# Fitting a minibinder to a GNAT acetyltransferase

How does a small protein hold a surface where aromatic rings and leucines lie beside hydroxyls and charges? Covering the oily groups sheds water favorably, but any polar group buried along the way needs a new partner. That was the problem posed by this site on a GNAT family acetyltransferase from Lachnospiraceae.

The target sequence: MVIERSWFYHLDHYEYGEAFYGSFRSVYYRLGVEPLKNMHWIPVDEREPHTLRAYVWKGPKAFSTTNEEKSFRDFPYTEEGLEEAVRWIDSQCEDAPPLKLMDE

The starting minibinder, 90 residues long: MKKKLIEVEDDEGEVIFFLEGEDEAIFVQPPIPTKKGKGKFYSIQVPPKYEEEMNIKLLKGSFIDGNTIFVKTKKEAKKVAKEILEKYQN

Modelled complex:
């Protein structure tokens, strides 16, 4: 296990539209509400459908500029879904090779 | 022998900082768009290996939540990210 739940935001932070970013070796990841937006101001019963979406891609380029494929998976917006998202990110990092700086 | 500090910035204002040869990077993210414009904070997402190096002085109005530091300016965010990694360069 190389990615731990305790590093990530509490569930209610994601409703502000703030994604959590991190990396392990060559694997970069992003966890955020999907669609990514601040829904905190919207009453709970008026919010549009949403999920927690985890992305992984090969670094070192940022999410918005990488030419690498971005794999993703959606999880329910619940405490259980958040834990599952973190476990999925961990599974993607488990055998990650080192980051190669000459890989542009 | 001093590890090289590498900074990768994109056109969207995301900045990634890491030490050459190390497994984990610091991610600096710009404020997210909101209905009323942009949010207030840049986030600095610090990997666990550097969490003991997060003991740094922040400007008023900045805060920490877990391994993420929230600051009001890009200049402060980049300064903080570099200061954390500089403590580990040697």
């Amino acid at each position: 296990m190389v990615i731990e739940r305790s590093w990530f935001y509490h569930l209610d932070h994601y409703e502000y539209g703030e994604a959590f970013y991190g990396s392990f070796r060559s694997v970069y990841y992003r966890l955020g509400v999907e669609p990514l937006k601040n829904m905190h101001w919207i009453p709970v019963d008026e919010r549009e459908p949403h999920t927690l979406r985890a992305y992984v891609w090969k670094g070192p380029k940022a999410f918005s500029t990488t030419n690498e494929e971005k794999s993703f998976r959606d999880f329910p917006y619940t405490e259980e879904g958040l834990e599952e998202a973190v476990r999925w990110i961990d599974s993607q990092c488990e055998d990650a090779p080192p980051l190669k700086l000459m890989d542009e | 022998m001093k590890k090289k500090l590498i900074e990768v910035e994109d056109d969207e204002g995301e900045v990634i900082f890491f030490l050459e040869g190390e497994d984990e990077a610091i991610f600096v993210q710009p404020p997210i768009p909101t209905k009323k414009g942009k949010g207030k904070f840049y986030s600095i997402q610090v990997p666990p290996k550097y969490e003991e190096e997060m003991n740094i002085k922040l400007l008023k109005g900045s805060f920490i939540d877990g391994n993420t530091i929230f600051v009001k300016t890009k200049k402060e965010a980049k300064k903080v990210a570099k200061e954390i990694l500089e403590k580990y360069q040697n």

Every structure and every change in binding here was computed, and none was measured. Each variant was compared with the reference, meaning the best design up to that point. All swaps were in the binder.

## p.Asp10Met

The series began on the binder's first strand, where Asp10 rested against target Ala62 and Thr65 and hydrogen-bonded to Ser64. Swapping it for methionine brought a predicted loss. The variant could not be placed reliably on the target, but giving up a carboxylate beside two hydroxyl-bearing residues was a plausible cost.

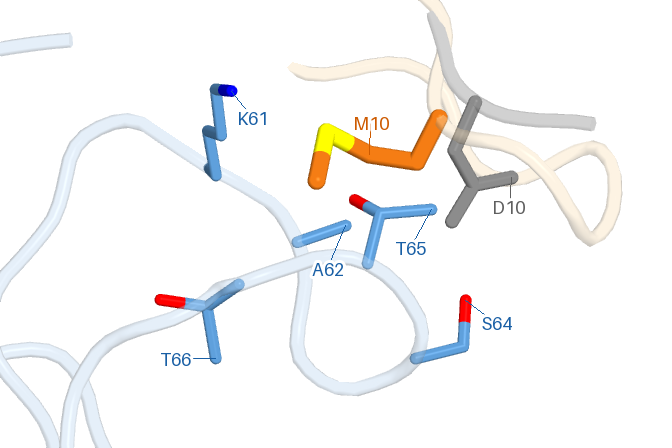
The p.Asp10Met variant laid onto the reference pose, with the old side chain gray, the new one orange, and target residues including Ala62, Ser64 and Thr65 blue. These views use one predicted model apiece and draw its polar contacts as dashes; the text goes by what most predictions agree on, which may be fewer bonds.

## p.Asp11Arg

Next door, arginine replaced Asp11, a loop residue that only grazed target Thr65. Predicted binding stayed about level. Arg11 found no lasting partner, suggesting that charge mattered little here.

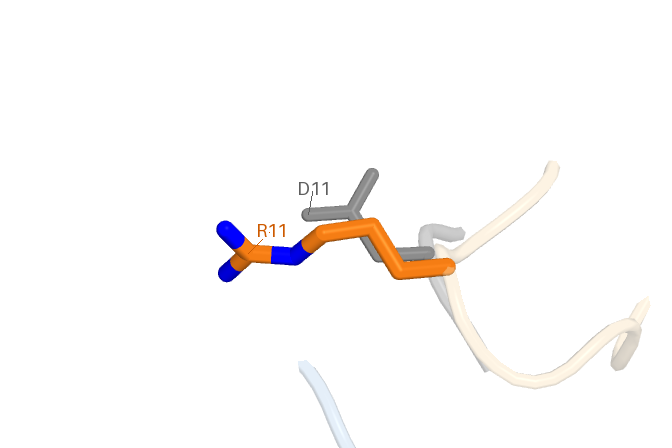
The p.Asp11Arg swap, with no target residue near enough to be drawn.

## p.Gln29Pro

Proline went into the third strand in place of Gln29, which lay against target Tyr21. A predicted loss followed, and the binding geometry became uncertain. Proline lacks a backbone amide hydrogen and may have disturbed the strand.

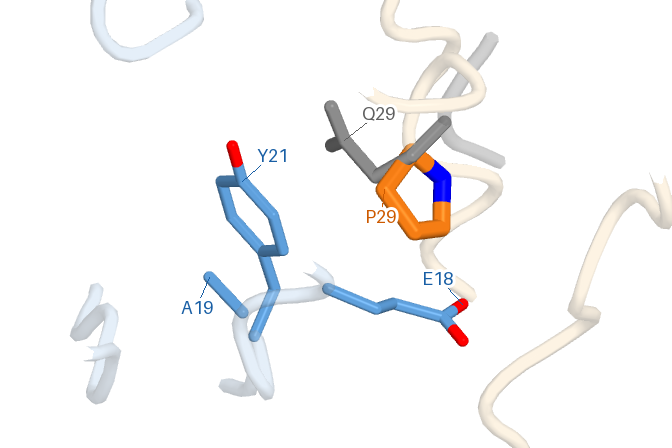
The p.Gln29Pro swap near target Glu18, Ala19 and Tyr21.

## p.Phe27Met

On the same strand, Phe27 covered target Tyr21, Gly22, Ser23 and Tyr28. Could methionine stand in? The predicted loss was large, and no dependable complex emerged. Glycine leaves room for a flat ring to approach the backbone, a fit that a flexible chain probably could not copy.

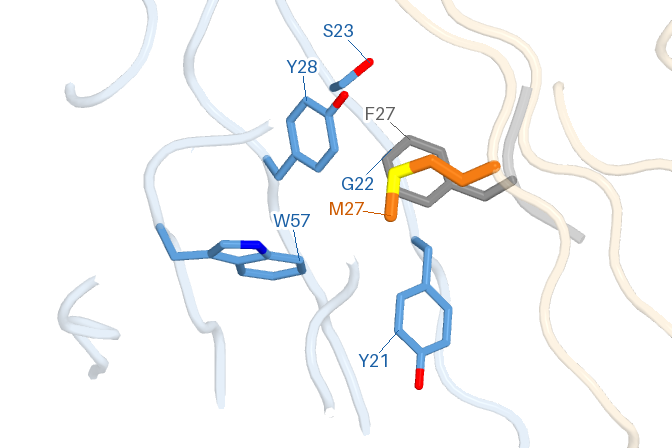
The p.Phe27Met swap beside target Tyr21, Gly22, Ser23 and Tyr28.

## p.Ile6Tyr/p.Asp10Glu

Two first-strand residues changed together: Ile6, which touched target Leu101, and Asp10, which met Ala62, Ser64 and Thr65. The pair gave a predicted gain and became the reference. Tyr6 still leaned on Leu101, while Glu10 stayed against Ala62 and Thr65 and hydrogen-bonded to Thr65 instead of Ser64. Either the broader ring or the longer acid might have helped; this variant could not separate them.

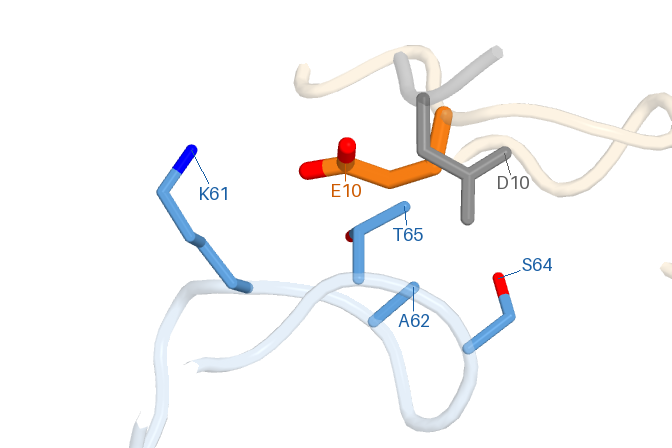
The p.Asp10Glu swap among target Lys61, Ala62, Ser64 and Thr65.

## p.Gln45Leu

On the fourth strand, leucine replaced Gln45, which touched target Tyr21 and hydrogen-bonded to Tyr9 and to the backbone of Ala19 and Tyr21. The result was a predicted gain, and the swap was carried forward. Leu45 made none of those bonds and nestled against target Phe20. Glutamine's hydrogen bonds may barely have repaid the cost of leaving water, whereas leucine could cover an aromatic surface cheaply.

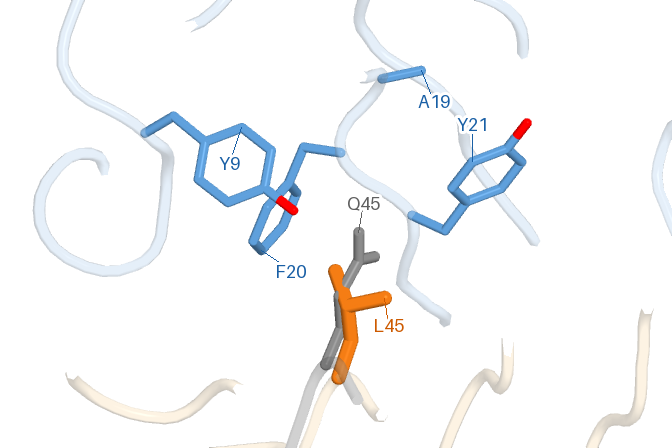
The p.Gln45Leu swap with target Tyr9, Ala19, Phe20 and Tyr21.

## p.Glu10Asp

Position 10 then returned to aspartate. In this reference, Glu10 formed a salt bridge with target Lys61, touched Ala62 and Thr65, and hydrogen-bonded to the latter. Removing one methylene caused a large predicted loss, with no trustworthy placement. Since the charge was unchanged, reach seemed to matter, which supported a role for glutamate in the earlier double swap.

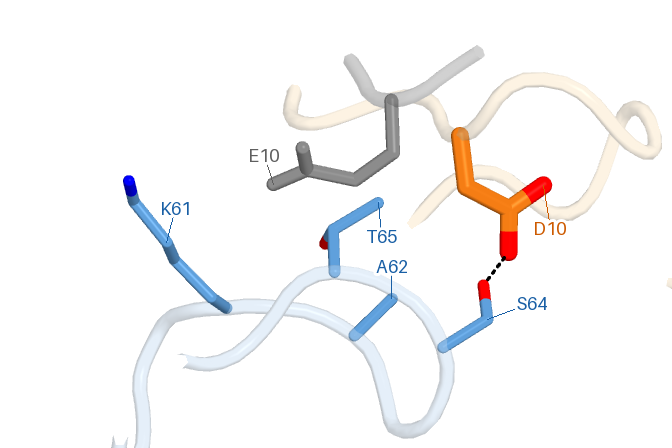
The p.Glu10Asp swap near target Lys61, Ala62, Ser64 and Thr65.

## p.Phe27Leu

Leucine took its turn in place of Phe27, over target Tyr21, Gly22, Ser23 and Tyr28. It produced a large predicted loss and left the complex unresolved. As with methionine, hydrophobicity apparently could not replace a flat aromatic face.

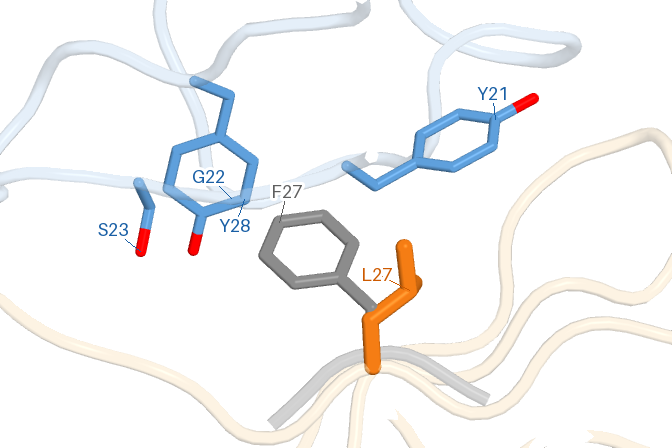
The p.Phe27Leu variant laid onto the reference pose, by target Tyr21, Gly22, Ser23 and Tyr28.

## p.Phe70Tyr

This swap added a hydroxyl to Phe70, which brushed target Glu18 from the sixth strand. It earned a predicted gain and joined the reference. Tyr70 both lay against Glu18 and hydrogen-bonded to it, and elsewhere binder Glu14 picked up a bond to the backbone of target Ser64. Offering the carboxylate a donor was the likely benefit.

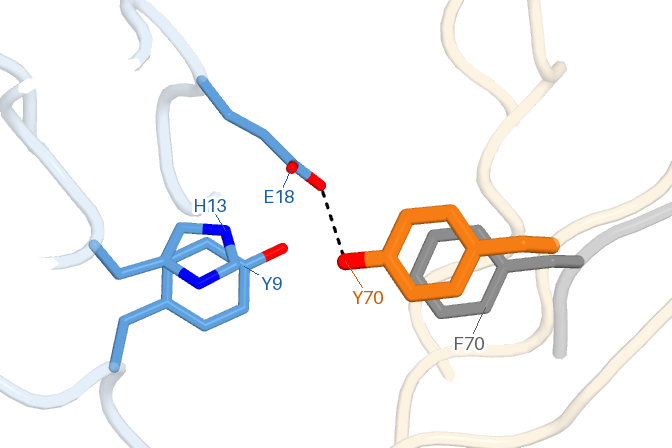
The p.Phe70Tyr swap with target Tyr9, His13 and Glu18.

## p.Glu14Asp

Glu14, on the second strand, touched target Ala62 and hydrogen-bonded to both the side chain and backbone of Ser64. Shortening it to aspartate led to a large predicted loss. No reliable arrangement was found; perhaps the acid fell short of the serine.

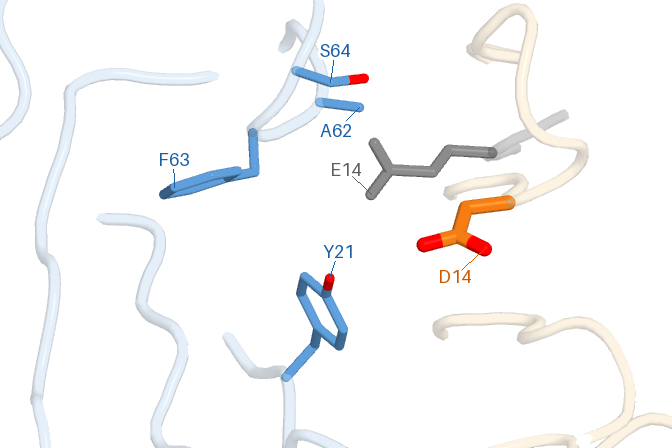
The p.Glu14Asp swap near target Ala62, Phe63 and Ser64.

## p.Phe18Val

Farther along that strand, valine replaced Phe18, whose ring met target Pro60, Leu99 and Leu101. There was little predicted change, so the reference stood. Val18 lost Pro60 but kept both leucines, and binder Thr68 gained a hydrogen bond to target Tyr9. A smaller hydrophobic group seemed sufficient.

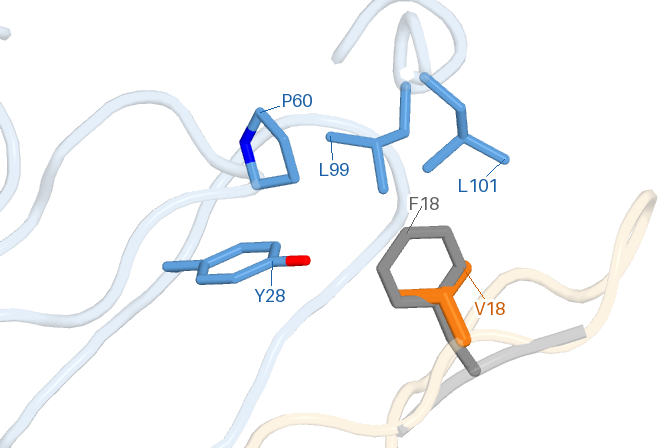
The p.Phe18Val swap beside target Pro60, Leu99 and Leu101.

## p.Glu12Arg

What about reversing the charge of Glu12, a loop residue resting on target Ser64? Neither a clear gain nor a clear loss was predicted, and the swap was not kept. Arg12 only skimmed Ser64, so that contact probably contributed little.

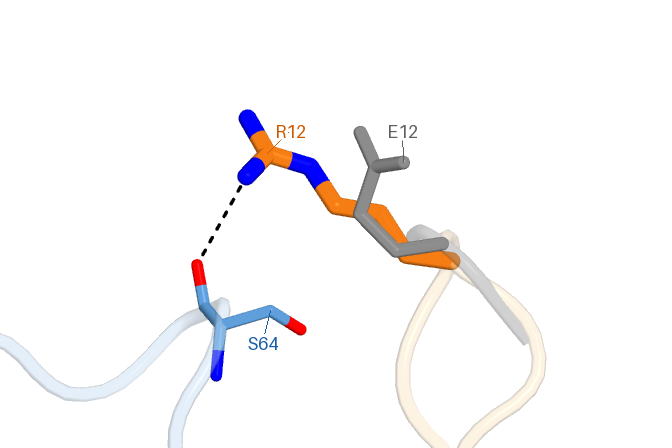
The p.Glu12Arg swap next to target Ser64.

## p.Thr34Met/p.Leu45Trp

Here two side chains grew: Thr34, in a loop lightly touching target Tyr16 and Asn38, and Leu45, which sat against Phe20 and Tyr21. Together they gave a predicted loss. Met34 grazed target Asn38 and Trp41, while Trp45 met Trp7 and Phe20. Binder Glu14 lost its bonds to target Ser64, and binder Gln29 its bond to Tyr21, though new contacts formed from Glu14 to Tyr21 and from binder Thr68 to target Tyr9. The bulky indole may have shifted the interface, but neither swap was tested alone.

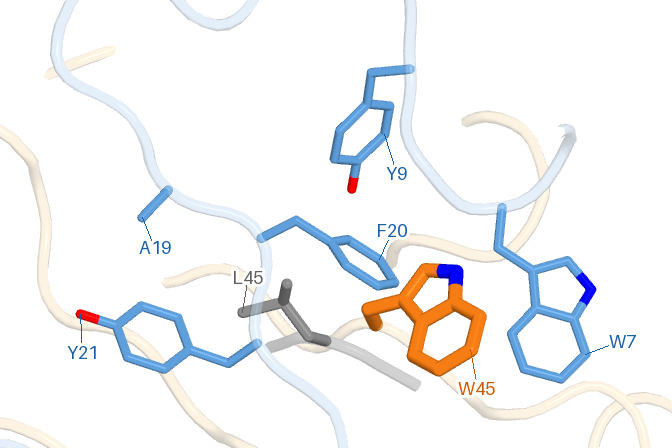
The p.Leu45Trp swap among target Trp7, Phe20 and Tyr21.

## p.Ile16Arg

Arginine replaced Ile16, which lay against target Tyr28 and Ala62 from the second strand. A large predicted loss resulted, without a credible bound structure. A long, charged side chain was presumably hard to accommodate at this largely nonpolar contact.

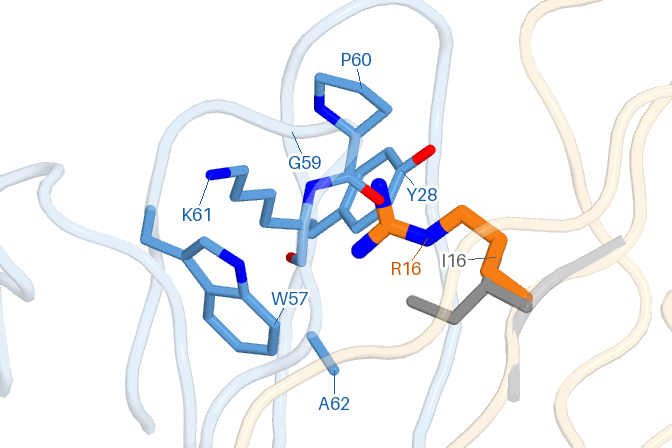
The p.Ile16Arg variant laid onto the reference pose, near target Tyr28, Trp57, Pro60 and Ala62.

## p.Glu14Leu

Glu14, with its contact to target Ala62 and its bonds to Ser64, next became leucine. The predicted loss was large. Leu14 touched target Tyr21 and Ala62, binder Glu10 took over bonding to Ser64, and binder Gln29 switched its bond from Tyr21 to the backbone of target Ala19. Binder Tyr70 also lost hold of target Glu18. The original glutamate may therefore have helped align the wider interface.

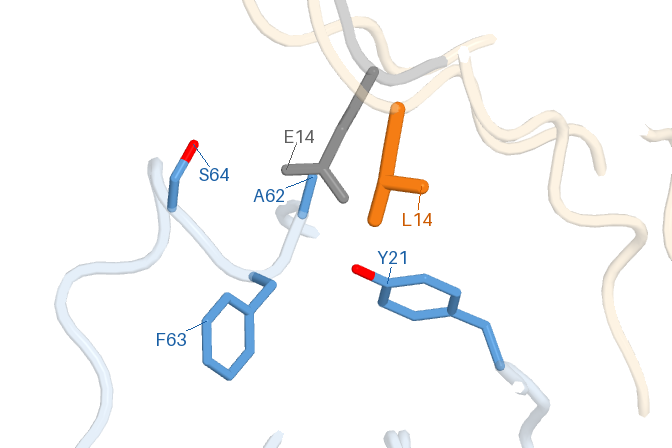
The p.Glu14Leu swap with target Tyr21, Ala62 and Ser64.

## p.Phe27Ile/p.Gln29Trp

These swaps removed the ring of Phe27, which covered target Tyr21, Gly22, Ser23 and Tyr28, and put an indole in place of Gln29, which hydrogen-bonded to Tyr21. They brought a large predicted loss and no well-defined complex. Losing Phe27 could have been enough, judging by the earlier variants, but tryptophan's share remained unknown.

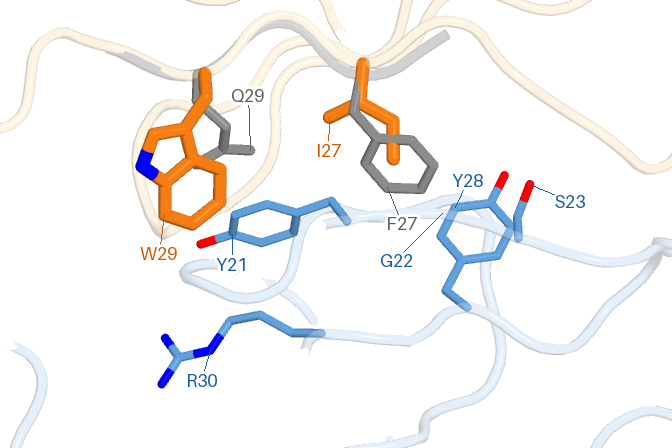
The p.Phe27Ile/p.Gln29Trp variant laid onto the reference pose, by target Tyr21, Gly22, Ser23, Tyr28 and Arg30.

## p.Glu10Leu

Leucine replaced Glu10, whose only steady contact in this reference was with target Thr65. The outcome was a large predicted loss, with the binder's position uncertain. That single contact did not explain so much damage, although the earlier salt bridge to target Lys61 suggested a preference for a long acid.

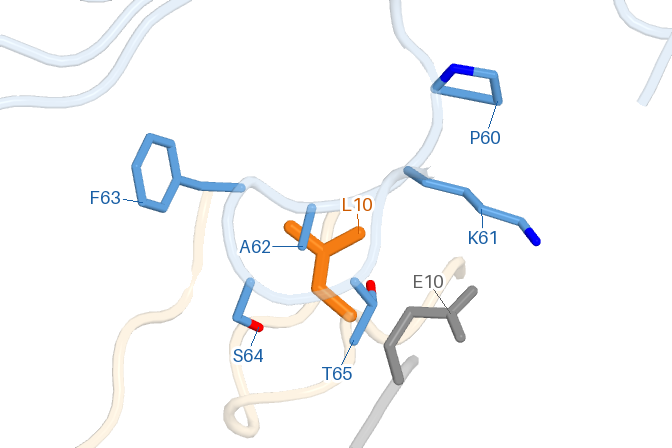
The p.Glu10Leu variant laid onto the reference pose, near target Lys61, Ala62, Ser64 and Thr65.

## p.Glu14Val/p.Lys36Gly

Valine replaced Glu14, the partner of target Ala62 and Ser64, while glycine replaced Lys36, a loop residue with no consistent target contact. This pair suffered a large predicted loss and could not be positioned with confidence. Removing the serine's partner was the likelier cause, though a looser loop might have contributed.

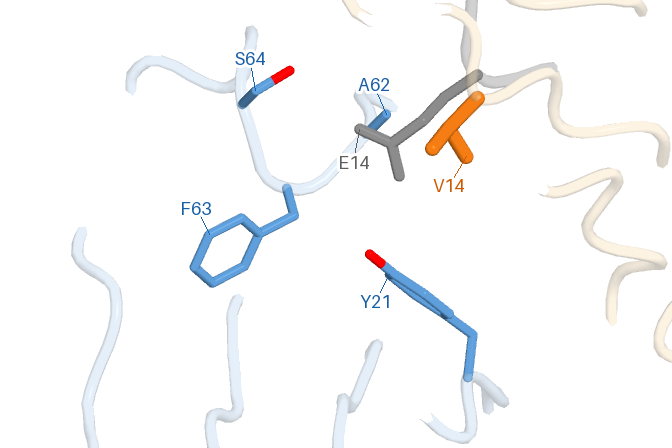
The p.Glu14Val swap beside target Tyr21, Ala62 and Ser64.

## p.Ile6Tyr/p.Asp10Glu/p.Gln45Leu/p.Phe70Tyr

The best design overall carried these four swaps and showed a large predicted gain over the start, with a confidently modelled interface.

Its sequence: MKKKLYEVEEDEGEVIFFLEGEDEAIFVQPPIPTKKGKGKFYSILVPPKYEEEMNIKLLKGSFIDGNTIYVKTKKEAKKVAKEILEKYQN

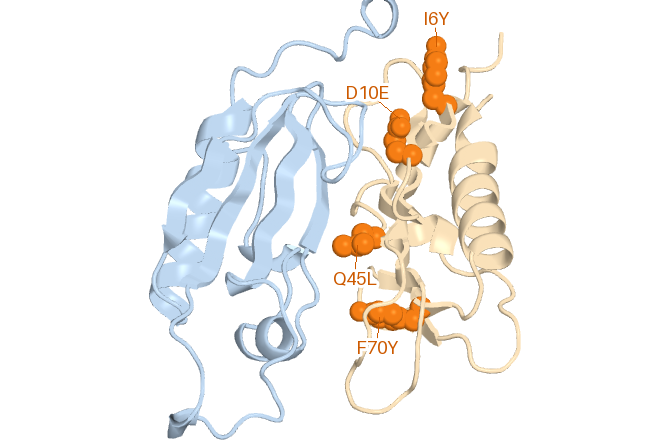
The whole final complex, with the target pale blue, the binder pale orange, and side chains that differ from the start as orange spheres.

So what did this target want? The predictions favored a nonpolar center, with binder Phe27 over the target strand around Gly22, Ile16 against target Tyr28 and Ala62, and a medium-sized Leu45 on target Phe20 and Tyr21. Around it they favored polar groups with enough reach: glutamates at binder positions 10 and 14 facing the target loop from Lys61 to Thr65, and a tyrosine at 70 for target Glu18. Binder Tyr6 covered target Leu101, though its own contribution was never isolated.

Binder positions 11 and 12 tolerated arginine, and 18 tolerated valine. The predictions argued against shortening either key glutamate or making it hydrophobic, removing the ring at 27, or placing arginine at 16 or proline at 29. Less certainly, they also disfavored a side chain as bulky as tryptophan at 45.